# Shaping a minibinder against a response regulator domain

The target was a response regulatory domain-containing protein from the Parcubacteria group.

Target sequence: MNSKPLVLIVDDEPEMLDIYGTVLRQAGFDVVLARDGQEGIGVAKKTHPDLILMDIKMPVLDGMDATMKLKSDEATRDIKVVFLTAFGDPEVDKKVAHAYGAIDFVKKGATSLDEFARLVGGYIAKGDVGNAPTPS

Starting binder, 83 residues: SNVYERLSPFLKMIVAKVVRWIREEGTKAVGPLPTEWLLELMDKLAEKARELFEAGKSPEEISEGLKALAEELFAEYARRKFQ

The binder's first helix lay against the target's Met64, Met68 and Tyr100, with salt bridges to Asp62, Asp65 and Asp93. Its second helix covered the target's Asp89, Glu91, Val92 and Lys95. All structures and outcomes here were computed, and none was tested by experiment. Each mutant was made from the best design so far, called the parent, and compared with it.

## The first helix

The first mutant carried Arg20→Tyr. The arginine had formed salt bridges with the target's Asp62 and Asp65 and rested on Met64. This mutant was a far better predicted binder and became the parent. In a shifted pose, Tyr20 lay against the target's Ile56 and Met64. The binder's Lys17 left Met68 and paired with Asp62, while its Met13 gained side-chain contact and a backbone hydrogen bond with Tyr100. An aromatic ring probably suited this nonpolar patch better than a charge did, though the rearrangement may also have contributed.

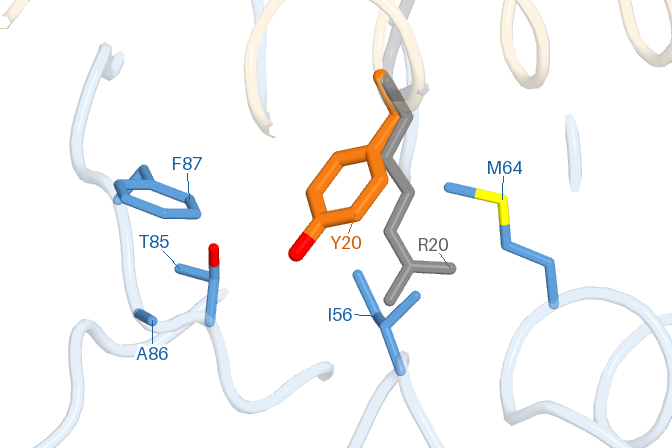
Arg20→Tyr near Ile56, Met64 and Phe87, with the old binder laid onto the new pose, the old side chain gray, the new one orange and target residues blue. In every panel, a dashed line is a polar contact in that particular model; the text counts only contacts that most of the models share.

Thr27→Ser removed a methyl group from a residue touching the target's Phe87. The ranking hardly moved, and the parent was kept. Serine only grazed the ring, suggesting that this contact mattered little.

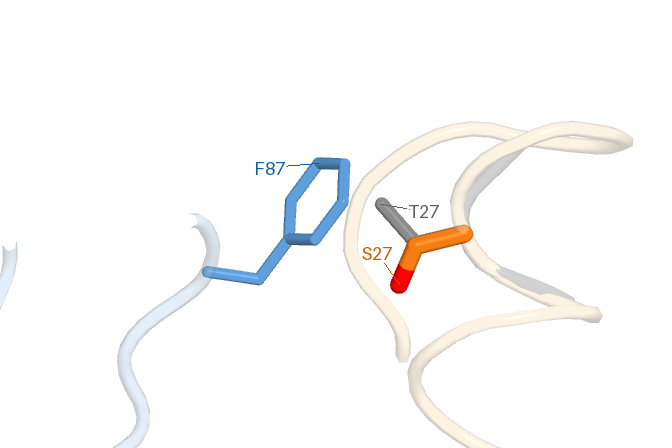
Thr27→Ser beside the target's Phe87.

Met13→Phe enlarged the residue that met the target's Met68 and Tyr100. The modelled interface deteriorated sharply. Phenylalanine kept those contacts and the backbone hydrogen bond, and also reached Ala99 and Pro133, so lost contacts did not explain the result. A rigid ring may have fitted less comfortably than flexible methionine.

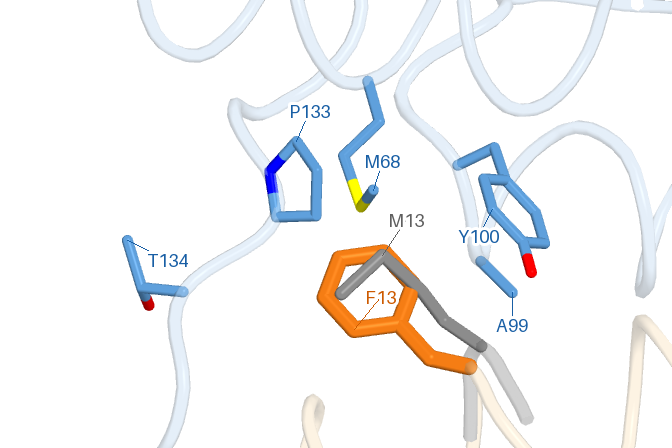
Met13→Phe with the target's Met68, Ala99, Tyr100 and Pro133.

The next mutant combined Val19→Tyr and Glu24→Met. Val19 had brushed the target's Val92, while Glu24 had touched Phe87 and formed a salt bridge with Lys57. The pair ranked far lower, and the binder could not be placed reliably. Crowding by tyrosine and loss of the charge pair were both plausible causes, but could not be separated.

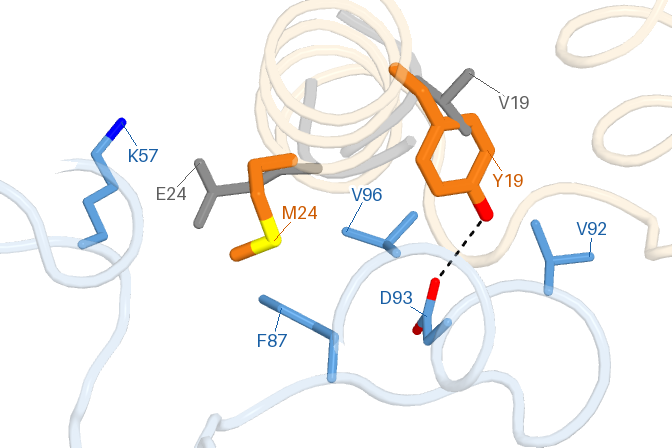
Val19→Tyr and Glu24→Met near the target's Lys57, Phe87 and Val92.

Arg23→Gln came together with Pro34→Ser. Arg23 had paired with the target's Asp93, whereas Pro34, in a binder loop, had no lasting target contact. This mutant was a better predicted binder, and both substitutions were carried forward. Gln23 lay against the target's Gly88 and hydrogen-bonded to Asp93 and the backbone of Asp89. Ser34 stayed clear of the target. An amide can both donate and accept hydrogen bonds, which may have suited this polar spot, but neither substitution was tested alone.

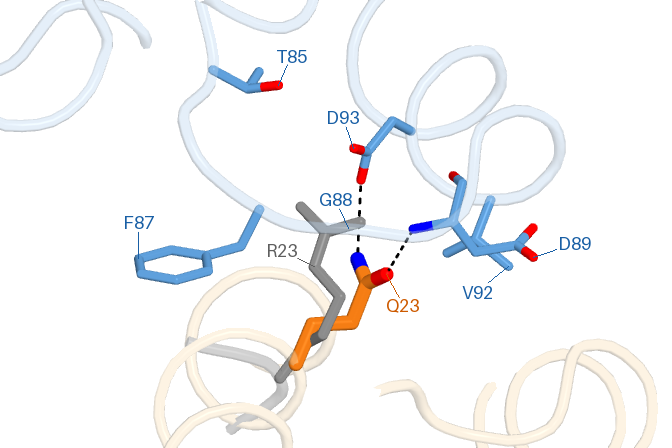
Arg23→Gln with the target's Gly88, Asp89 and Asp93.

## The Ile56–Met64 patch and the Ala99–Tyr100 edge

Tyr20→Glu put an acid in place of the ring resting on the target's Ile56 and Met64. It was predicted to destabilize the complex severely, and no dependable binding arrangement emerged. A carboxylate is costly to bury against nonpolar groups, and nearby target aspartates may have repelled it.

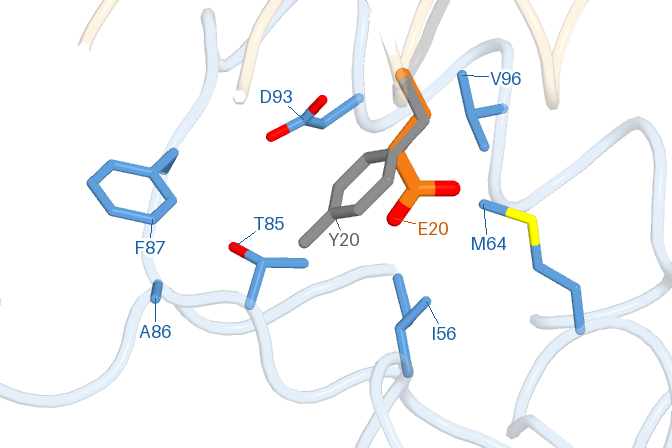
Tyr20→Glu near the target's Ile56 and Met64, with the mutant laid onto the parent's pose.

Tyr20→Gln replaced the same ring with a neutral amide. This mutant also ranked far lower and lacked a trustworthy pose. Charge alone therefore seemed insufficient to explain the glutamate result, since both side chains gave up tyrosine's broad packing surface.

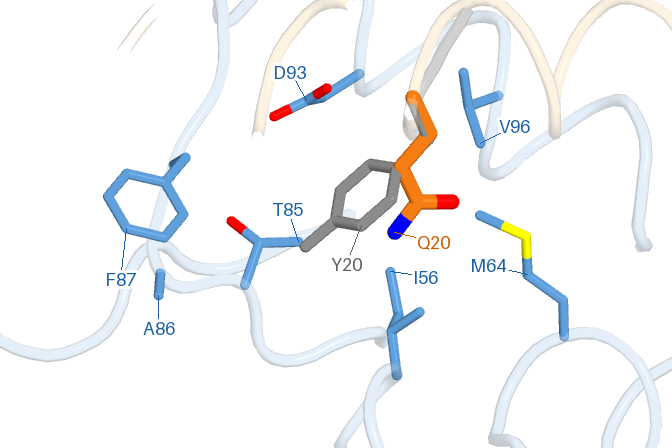
Tyr20→Gln near the target's Ile56 and Met64, with the mutant laid onto the parent's pose.

Lys12→Ala shortened a side chain that only skimmed the target's Ala99. The result was a much poorer predicted binder. Alanine made faint contact with Ala99 and Tyr100, while the binder's Tyr4 gained contact with Lys95 and Ala99, and its Ala16 with Met64. However, Tyr20 lost Ile56, Gln23 lost its hydrogen bond to Asp93, and Glu24 lost Phe87. The cost seemed to lie in these distant changes, though how the substitution caused them was unclear.

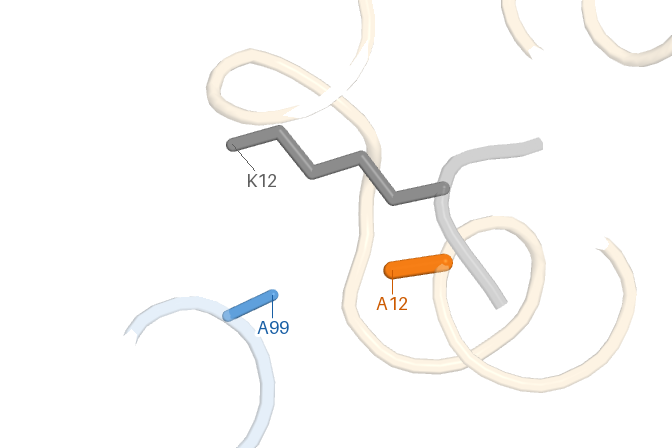
Lys12→Ala beside the target's Ala99.

Tyr4→Leu was paired with Met13→Phe. The binder's Tyr4 had lightly touched the target's Lys95 and Ala99, and Met13 had engaged Met68 and Tyr100. The combination was expected to hurt badly, and its placement on the target was uncertain. Because Phe13 had already fared poorly alone, little could be learned about Leu4.

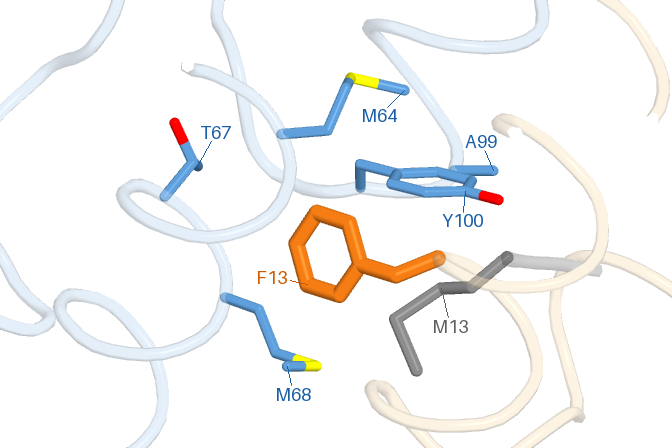
Met13→Phe near the target's Met64, Met68 and Tyr100.

## The two helices and the Asp89–Val96 stretch

In the second helix, Leu39→Lys replaced a residue nestled against the target's Val92 and Lys95. This mutant ranked lower. Lysine formed a salt bridge with Glu91 but lost both packing contacts. An exposed ion pair apparently did not make up for the leucine's nonpolar contact.

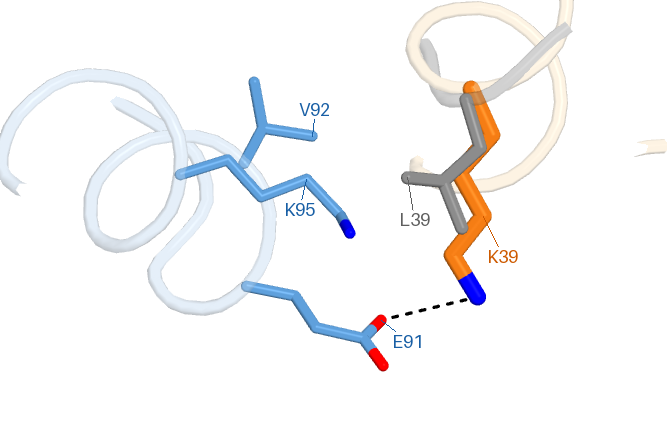
Leu39→Lys with the target's Glu91, Val92 and Lys95.

Tyr20→Leu and Leu38→Ile altered both helices. Tyr20 had covered the target's Ile56 and Met64, and Leu38 had touched Asp89 and Val92. The modelled interface deteriorated greatly, leaving no credible pose. Leucine may have been too small to replace the ring despite being hydrophobic, but the β-branched isoleucine could also have been responsible.

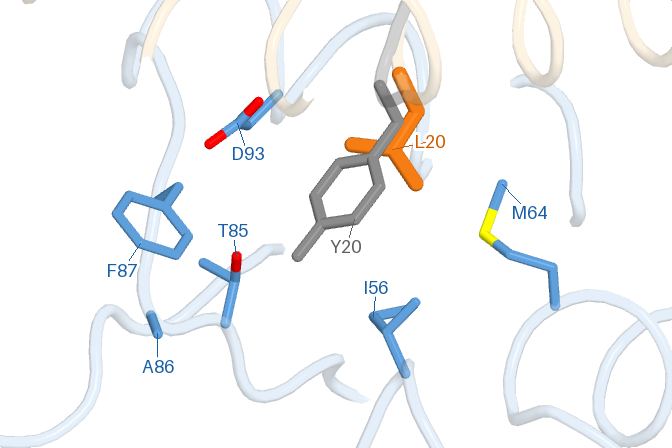
Tyr20→Leu near the target's Ile56, Met64 and Phe87.

Ile22→Arg changed a first-helix residue with no persistent target contact. It was predicted to stabilize the complex, and this mutant became the parent. Arg22 did not engage the target either, but its neighbors gained contacts: Lys17 with Tyr100, Tyr20 with Val96, and Trp21 with Ile56. The effect was presumably indirect, perhaps a small change in how the helix sat.

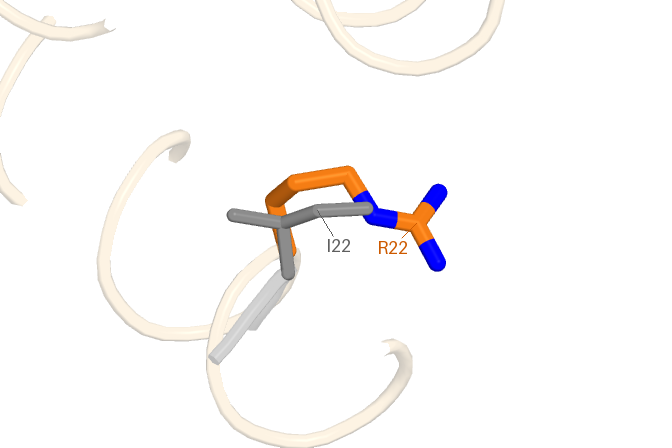
Ile22→Arg, with no target residue close enough to be drawn.

Val19→His was combined with Leu39→Asp. The valine had made marginal contact with the target's Val92, and the leucine now leaned on Lys95. This was a far poorer predicted binder, with no well-defined position on the target. Both substitutions replaced nonpolar side chains with polar ones. The result agreed with the earlier mutants at these positions without showing which change mattered more.

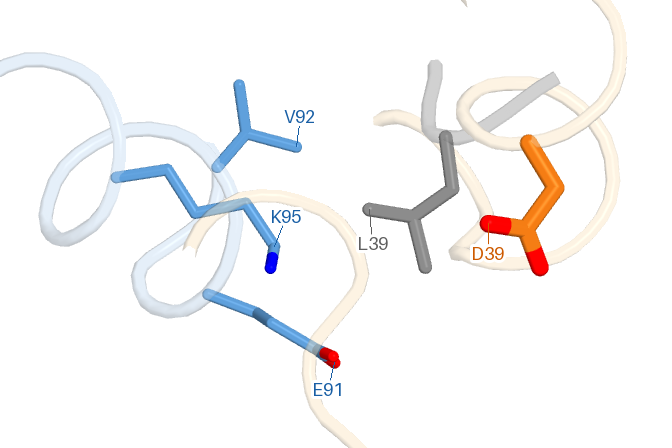
Leu39→Asp near the target's Glu91, Val92 and Lys95, with the mutant laid onto the parent's pose.

Thr35→Arg replaced a residue that touched and hydrogen-bonded to the target's Asp89. The mutant ranked about level with the parent and was not adopted. Arginine lay along Asp89 and Glu91 and formed salt bridges with both, while the binder's Leu38 lost contact with Asp89. The new charge pairs probably just offset what was given up.

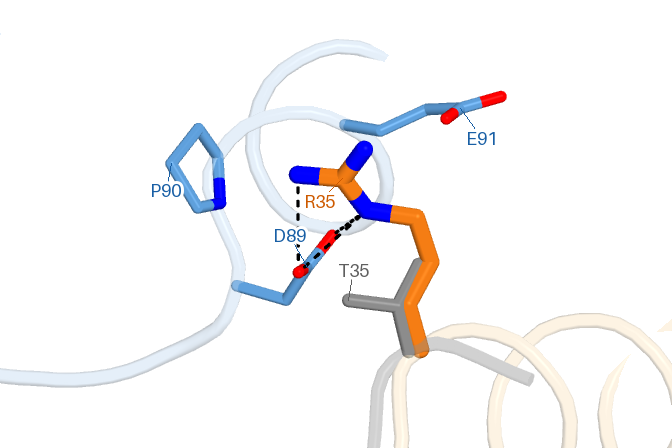
Thr35→Arg with the target's Asp89, Pro90 and Glu91.

Tyr4→Arg was introduced with Gln23→Glu. Tyr4 had sat at the fringe of the target's Lys95 and Ala99, while Gln23 had touched Gly88 and hydrogen-bonded to Asp93 and the Asp89 backbone. Together they were predicted to destabilize the complex strongly, and no convincing pose was found. Glutamate cannot ordinarily donate hydrogen bonds and would face acidic neighbors, while arginine might repel Lys95. Either could have contributed.

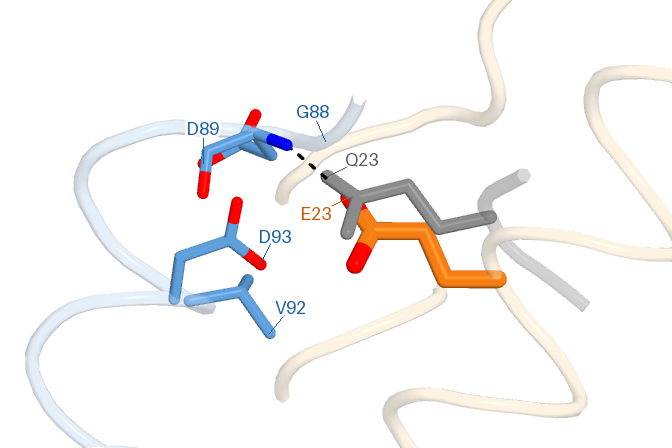
Gln23→Glu near the target's Gly88, Asp89 and Asp93.

Lys12→Arg exchanged one basic residue for another at the position skimming the target's Ala99. The modelled interface was essentially as good as before, and the parent was retained. Arginine made similarly faint contact, and the binder's Tyr4 settled against Lys95. Taken with the alanine mutant, this suggested that length or positive charge mattered here more than direct contact.

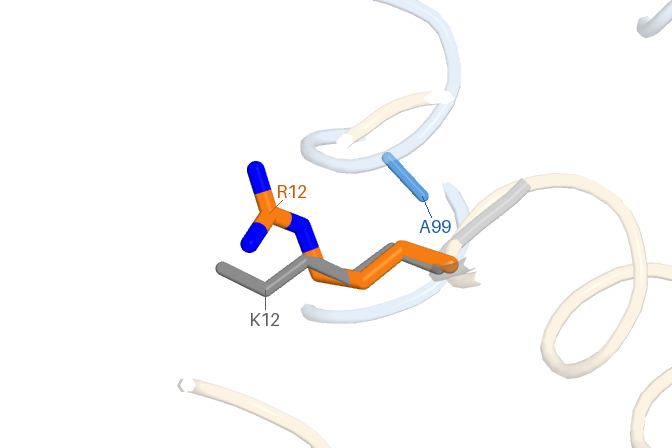
Lys12→Arg beside the target's Ala99.

## The whole interface

The best design was the Ile22→Arg mutant, which also carried Arg20→Tyr, Arg23→Gln and Pro34→Ser. It ranked far above the starting binder, and its interface was predicted with confidence.

Final sequence: SNVYERLSPFLKMIVAKVVYWRQEEGTKAVGPLSTEWLLELMDKLAEKARELFEAGKSPEEISEGLKALAEELFAEYARRKFQ

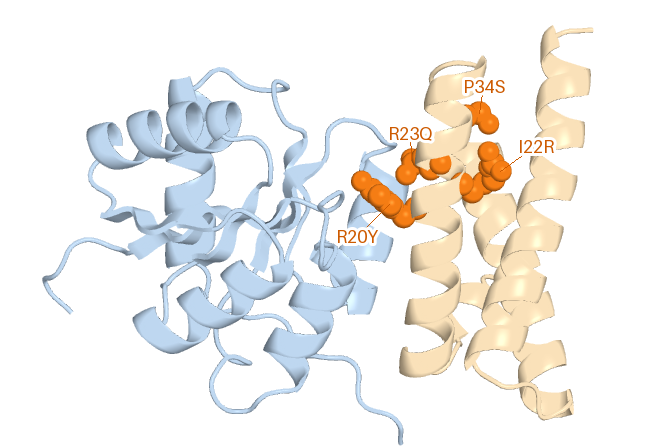
The final complex, with the target pale blue, the binder pale orange and side chains that differ from the start shown as orange spheres.

Above all, the predictions favored tyrosine at binder position 20. In the final model it touched the target's Ile56, Met64, Val96 and Phe105 and hydrogen-bonded to Thr85, with the binder's Trp21 beside it on Ile56, Lys57 and Met64. They also favored flexible methionine at position 13 against Met68 and Tyr100, leucine at 39 against Lys95, and a long basic residue at 12.

Polar contacts surrounded this core. The binder's Gln23 addressed Asp93 and the Asp89 backbone, while its Glu5, Lys17 and Glu24 paired with the target's Lys95, Asp65 and Lys57. Arginine was favored at position 22, apparently indirectly. Position 27 tolerated serine, and position 35 tolerated arginine.

The predictions argued against arginine, glutamate or glutamine at 20, phenylalanine at 13, alanine at 12 and lysine at 39. Larger residues at 19 and acids at 23 or 39 were suspect, although they appeared only in double mutants. Overall, the modelled target rewarded well-fitted nonpolar packing more than additional salt bridges.